The target is the bacterial 50S ribosomal protein L17, part of the large ribosomal subunit.

Target sequence: MRHQKKRRIMLPKGRREALIRGLAQSLVLHEQIKTTEARAKVLKGFVDKLINHAKKEDKVSAIRSVNEHLYDKNAAKKLIEVIATRYTDKTSGYTKTIKAGCRAGDSAPMVIVKLT

Starting design: HDDDEERAEELEAMIQYFAREYDEMLKEVQEKAKENPDAIEEIQKMLEFLEMLDDFLEAMVEELKEMEEEEDD

A model of the two together, with the target as the first chain:
Amino acid sequence: MRHQKKRRIMLPKGRREALIRGLAQSLVLHEQIKTTEARAKVLKGFVDKLINHAKKEDKVSAIRSVNEHLYDKNAAKKLIEVIATRYTDKTSGYTKTIKAGCRAGDSAPMVIVKLT
Amino acid sequence: HDDDEERAEELEAMIQYFAREYDEMLKEVQEKAKENPDAIEEIQKMLEFLEMLDDFLEAMVEELKEMEEEEDD
């Protein structure tokens, strides 16, 4: 029997990725957001990648790499011009999470994600 | 059962409806960010609603999958 994943067939294409990009842009602009614990795990990895792209020494390459992942120009600009200069001594771990209770309706565990 | 068939059709219709609402609201988030970058709080609330809607969609898709497995006997 071929090992076929049911979730690949049933999952909407690109929908969740677009949501993660929106959350990442809001995090860049506000420097904190509230989201589900499950999405925060994905978001932390994505934001680490974005900040490392923005830290590239070649500014043209940094802008190109960031714009491949973000569509909000204000967020991309802030990431490259402001946020990338903060973390010269790190290569990861640019966010922290704080427990924020549960979401009404379905009791989904919530966290606040902050830039460190 | 026949009730299960009706429920499955209902779930399919709801999934299609809410998936369309999700896509439309995501476009609204992107447009609002361009038109009014100071609308930070509104964008945050729209993203929070999209998270709930995405989780709701996944739950309905999972329920439909379980019903189809039961019908296959």

None of these binders has been made or tested, and both the structures and the outcomes are computed.

The starting design is a 73-residue minibinder with two helices. On its first helix, Tyr22 lies against target Arg15 and hydrogen-bonds to that residue's backbone, while Leu26 meets target Ala18. On the second, Leu47 and Leu50 cover target Leu19, Gly22 and Leu23, and Ile40 reaches target His30. The binder's Glu51, Asp54, Asp55 and Glu58 form salt bridges among target Arg16, Arg39 and Arg103. Each trial is compared with the incumbent, the best design so far.

## Trial 1: Ala33 and Ile40

With A33V and I40A, predicted binding improves. Val33 rests on target Asp72, which alanine only grazed, and the smaller Ala40 keeps the contact with target His30. Pro37, in the binder's loop, now meets target Leu29 and makes a backbone hydrogen bond to His30, while binder Gln44 gains target Lys34. The pair may let this end of the binder sit closer, though neither change is tested alone. Both carry forward.

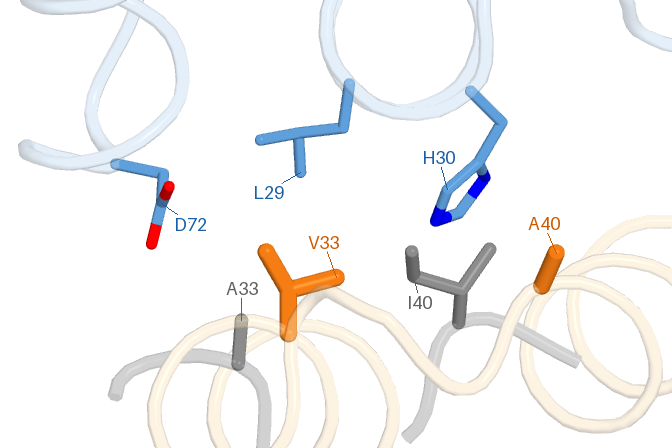
A33V and I40A beside target Leu29, His30 and Asp72, with old side chains gray, new ones orange and target residues blue. Here and below, any dashes link polar atoms that lie close in one sampled model; the text goes by what most predictions agree on, which may be fewer bonds.

## Trial 2: Ile43, Met52 and Asp72

Predicted binding under I43Q, M52R and D72N is severely impaired. No reliable pose emerges, so only the old contacts offer clues. Ile43 lay against target His30, Met52 lay against target Arg103, and the binder's Asp72 had no lasting partner. Placing one arginine beside another is a plausible cost, but the cause is unresolved. The incumbent stays.

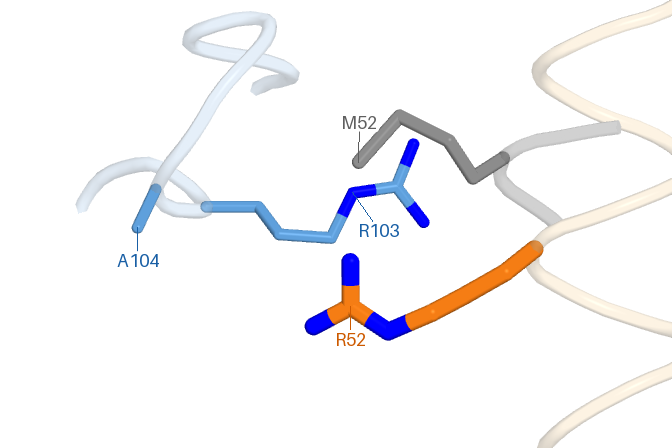
M52R near target Arg103 and Ala104.

## Trial 3: Ile15, Asp55 and Glu58

Incorporating I15K, D55L and E58T is expected to reduce affinity sharply. Again the binder's placement is uncertain. Asp55 paired with target Arg39 and Arg103, and Glu58 with target Arg16, and neither replacement can form a salt bridge. Ile15 only brushed target Leu11. Removing acids and adding a lysine probably suits this basic surface poorly. All three changes are dropped.

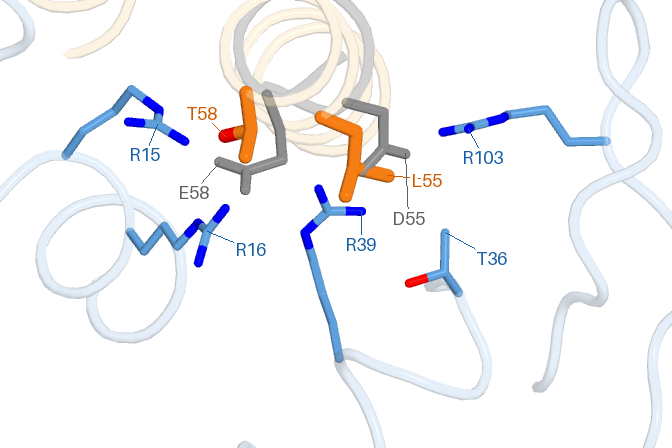
D55L and E58T laid onto the earlier design's pose, near target Arg15, Arg16, Arg39 and Arg103.

## Trial 4: Leu26, Phe56 and Glu71

With L26M, F56K and E71Y, modelled binding improves. Leu26 touched target Ala18, and the longer, more flexible methionine reaches Leu19 as well. Position 56 has no stable target contact before or after, and position 71 merely trades a glancing touch on target Lys5 for one on Gln4. The added nonpolar coverage is the most visible explanation, but it is not isolated. All three join the incumbent.

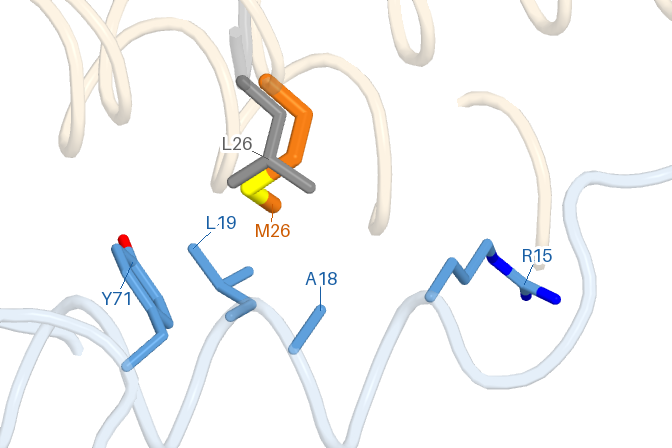
L26M near target Arg15, Ala18, Leu19 and Tyr71.

## Trial 5: Ile43 and Glu48

Binding to the target under I43M and E48A is predicted to be far weaker. Met43 lies on target Gln25 and Ser26 instead of His30, and Ala48 loses glutamate's faint contact with target Lys34. The binder's Pro37 and Ala40 also let go of the Leu29 and His30 patch. New contacts elsewhere, including binder Asp23 on target Pro12, apparently do not compensate. The incumbent is retained.

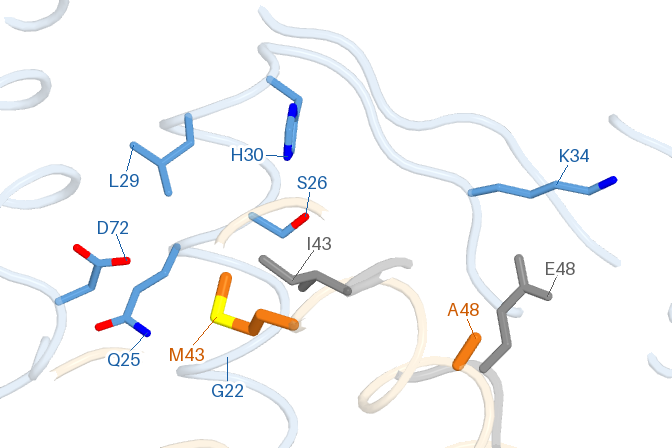
I43M and E48A near target Gln25, Ser26, His30 and Lys34.

## Trial 6: Tyr22

Incorporating Y22F is expected to leave affinity about the same. Without the hydroxyl, the hydrogen bond to the backbone of target Arg15 disappears, but the ring stays on Arg15 and also meets Leu19. Either the bond adds little or the extra packing offsets its loss. The incumbent keeps tyrosine.

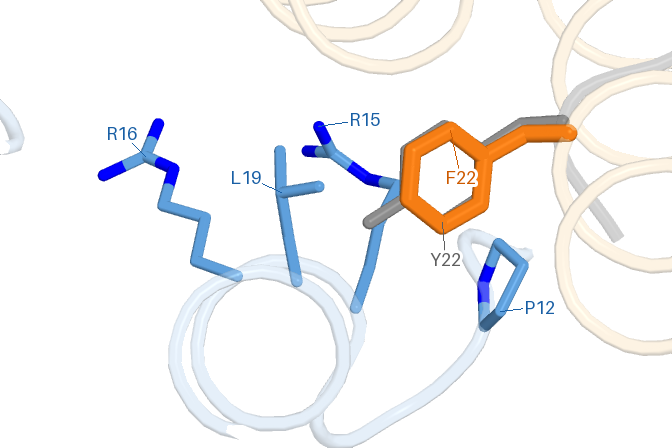
Y22F beside target Pro12, Arg15, Arg16 and Leu19.

## Trial 7: Ala8 and Gln30

With A8E and Q30Y, predicted binding weakens. Tyr30 lies against target Tyr71, as glutamine did, so the ring gains no new partner. Glu8 finds no steady contact, although alanine had brushed target Arg7. The binder's Glu5 and Glu12 lose their salt bridges to Arg7, and Ile43 leaves target His30. An extra acid near an arginine evidently does not guarantee a pairing. Neither change is kept.

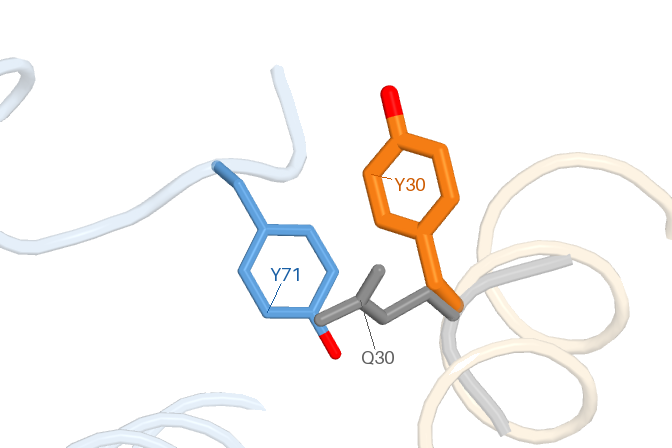
Q30Y beside target Tyr71.

## Trial 8: Ile43, Met52 and Val61

Modelled binding under I43Q, M52R and V61E is greatly impaired. Gln43 loses target His30, and Arg52 still lies on target Arg103 but brings a like charge to it. Glu61 exchanges valine's nonpolar contact with target Ile9 for a salt bridge to Arg15. The binder shifts, releasing Pro37 from target Leu29 and His30 and breaking Gln44's hydrogen bond to target Lys34. The new bridge does not appear to cover these losses, and the incumbent stands.

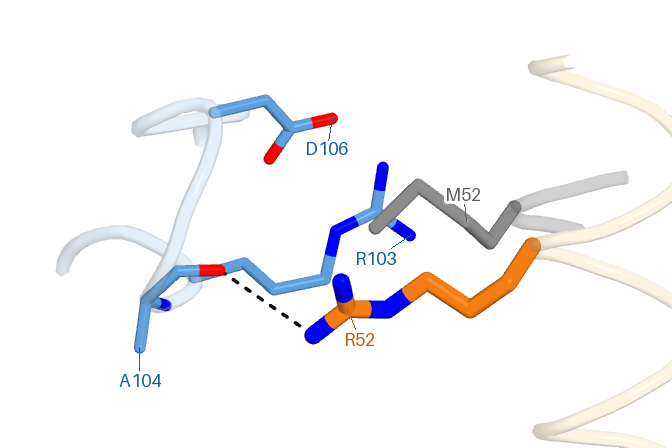
M52R near target Arg103, Ala104 and Asp106.

## Trial 9: Gln30, Ile43 and Leu47

Incorporating Q30Y, I43V and L47I is predicted to reduce affinity substantially. Tyr30 adds a hydrogen bond to the backbone of target Ala18. However, the shorter Val43 loses target His30 and only skims Ser26, while Ile47 keeps target Leu23 but gives up Gly22. Binder Pro37 also leaves target Leu29. Side chains that branch close to the backbone may lack the needed reach here when they replace these two residues. The changes are discarded.

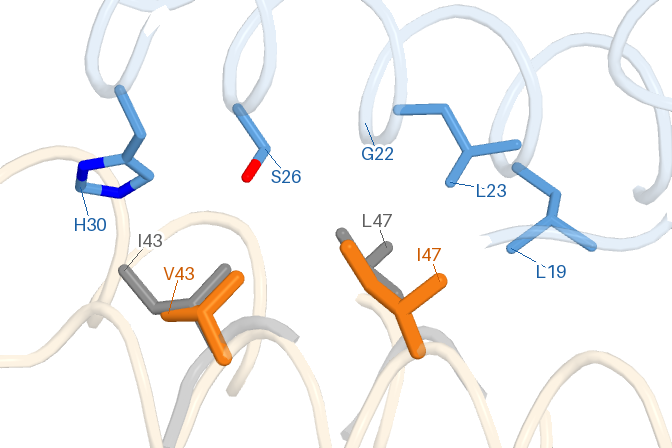
L47I and I43V near target Gly22, Leu23, Ser26 and His30.

## Trial 10: Ile43

With I43Q alone, computed binding weakens sharply. Glutamine gives up isoleucine's contact with target His30 and just grazes Gly22. Binder Pro37 loses target Leu29 and His30, and Gln44 loses its hydrogen bond to the backbone of target Lys34. In this incumbent, Ile43 seems to hold the whole neighborhood in place, and it stays. This change could by itself account for trials 2 and 8, which weakens the case against their other changes.

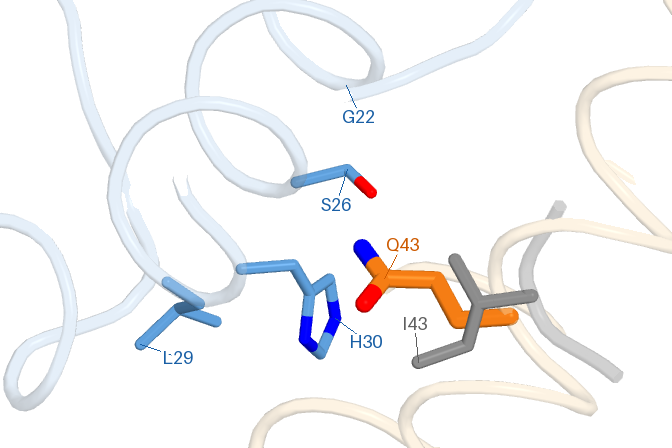
I43Q near target Gly22, Ser26, Leu29 and His30.

## Trial 11: Gln44 and Leu50

Binding under Q44E and L50I is predicted to be strongly impaired. Glu44 keeps the hydrogen bond to the backbone of target Lys34, but no longer packs against that residue and forms no salt bridge with it. Ile50 meets target Leu19 as leucine did. Farther off, binder Glu68 loses a hydrogen bond to target Arg7, while Glu51 gains contacts. These modest differences do not explain so large a drop. The incumbent remains.

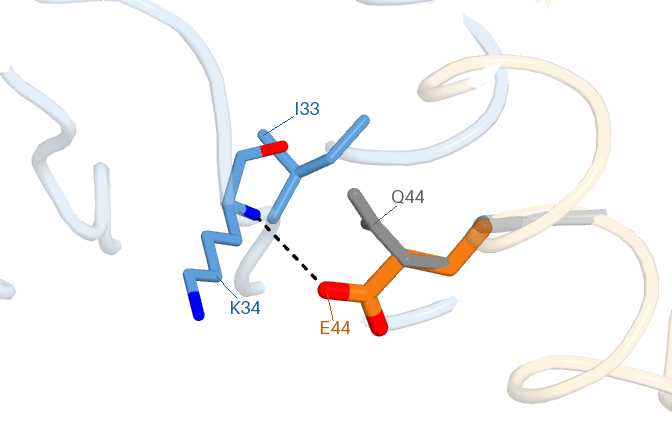
Q44E beside target Ile33 and Lys34.

## Trial 12: Glu48 and Glu58

Incorporating E48D and E58N is expected to reduce affinity greatly. Asp48, like glutamate, hardly reaches target Lys34. Neutral Asn58 replaces the salt bridge to target Arg16 with a hydrogen bond to Arg15. Binder Pro37 and Ile43 also lose their hold around target Leu29 and His30. Together with trial 3, this suggests that position 58 benefits from a negative charge, though neither trial isolates it. Both glutamates stay.

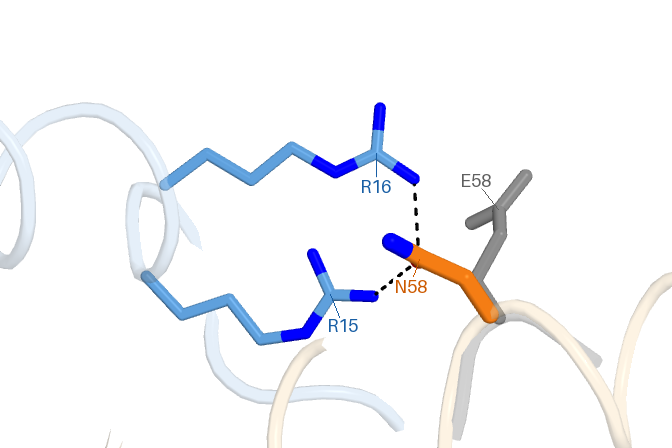
E58N near target Arg15 and Arg16.

## Trial 13: Met52 and Tyr71

With M52R and Y71L, predicted binding is much weaker. Arg52 again puts a positive charge against target Arg103, where methionine offered neutral packing. Leu71 loses the binder tyrosine's light touch on target Gln4, and binder Pro37 and Ile43 come away from target His30. Ile43 is unchanged and position 71 is peripheral, so charge repulsion at 52 is the likelier cause. The incumbent holds.

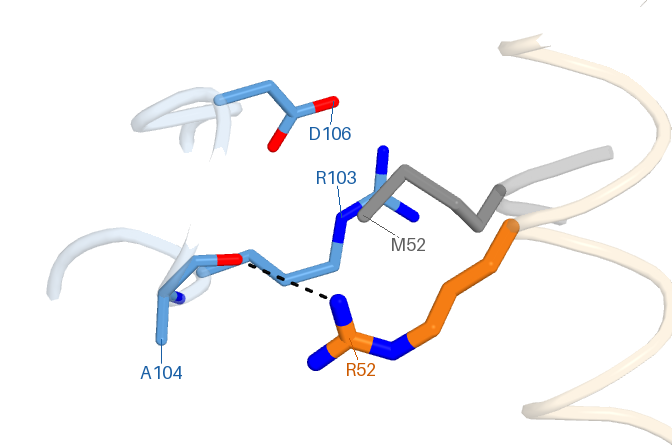
M52R beside target Arg103, Ala104 and Asp106.

## Trial 14: Tyr22, Gln44 and Glu48

Computed binding under Y22R, Q44R and E48Q is severely impaired. The complex has no dependable pose. Tyr22 had contacted target Arg15, while Gln44 and, faintly, Glu48 had contacted target Lys34. Adding arginines opposite both basic residues and removing an acid plausibly causes repulsion. None of the changes carries forward.

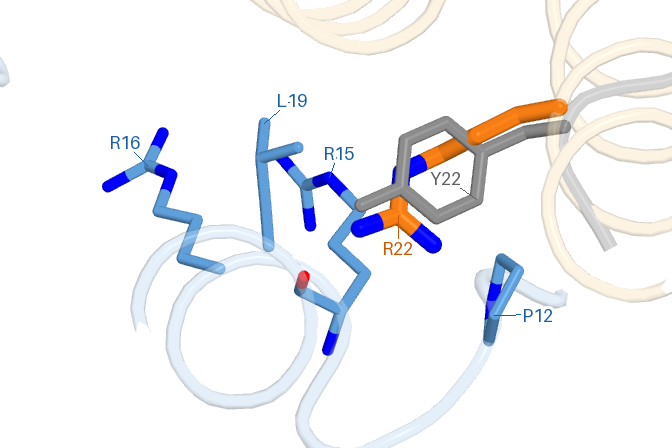
Y22R laid onto the earlier design's pose, near target Pro12, Arg15, Arg16 and Leu19.

## Trial 15: Val29

Incorporating V29F is predicted to boost affinity. Valine had no consistent target contact, whereas the phenylalanine ring reaches target Gly22. Glycine has no side chain, so it leaves room on the target helix that a large, flat ring can plausibly fill. The gain comes even though binder Gln30 loses target Tyr71. Phe29 enters the incumbent.

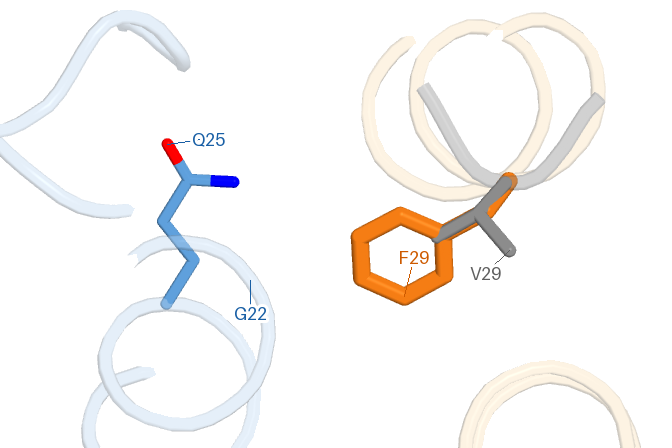
V29F beside target Gly22 and Gln25.

## Trial 16: Ile43 and Asp73

With I43Q and D73Q, predicted binding holds about steady. This time Gln43 stays against target His30 and hydrogen-bonds to both it and Ser26, while binder Pro37 gains target Asn74. Position 73 has no regular partner in either form. The contrast with trial 10 suggests that Phe29 helps the binder tolerate glutamine at 43, although an effect of D73Q cannot be excluded. The incumbent is unchanged.

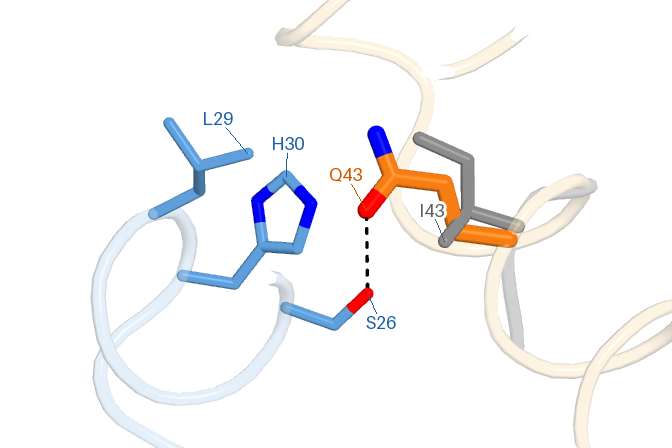
I43Q beside target Ser26, Leu29 and His30.

## The resulting design and what the target asks for

The best design is the one from trial 15, carrying L26M, V29F, A33V, I40A, F56K and E71Y. It is predicted to bind far better than the starting design, with a confidently modelled interface.

Final design: HDDDEERAEELEAMIQYFAREYDEMMKEFQEKVKENPDAAEEIQKMLEFLEMLDDKLEAMVEELKEMEEEYDD

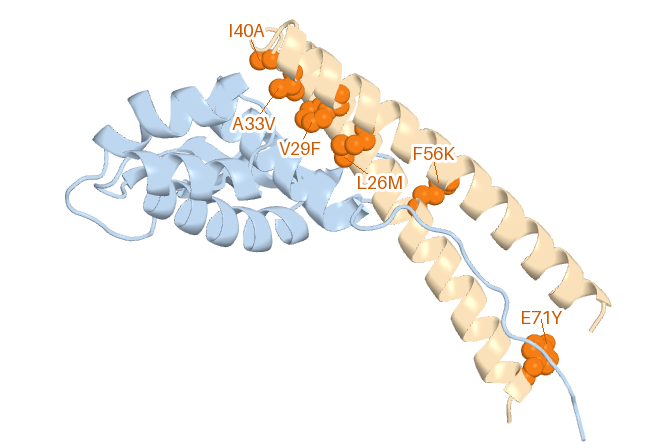
The whole final complex, with the target pale blue, the binder pale orange and side chains that differ from the start as orange spheres.

The predictions favor nonpolar coverage of the target helix that carries Ala18, Leu19, Gly22 and Leu23. The binder supplies this with Met26, Leu47, Leu50 and a large ring at 29, the one gain traced to a single change. At position 22, either tyrosine or phenylalanine serves against target Arg15.

They also favor a close fit around target Leu29 and His30, made by binder Pro37, a small Ala40 and Ile43, flanked by Val33 on target Asp72 and Gln44 on target Lys34. Many of the weaker designs lose part of this fit. Isoleucine is the safest choice at 43, and glutamine is tolerated only in the design where it keeps His30.

Against the target's arginines, the predictions favor keeping the existing acids. In the final design, Asp54, Asp55 and Glu58 pair among target Arg15, Arg39 and Arg103, Glu5 and Glu12 pair with target Arg7, and Glu51 hydrogen-bonds to target Thr35 and Arg39. Position 52 does best with neutral methionine beside target Arg103.

The changes to avoid, on evidence mostly from combined trials, are arginine at 22, 44 or 52, loss of the acids at 55 and 58, and any substitution that pulls the binder away from target His30.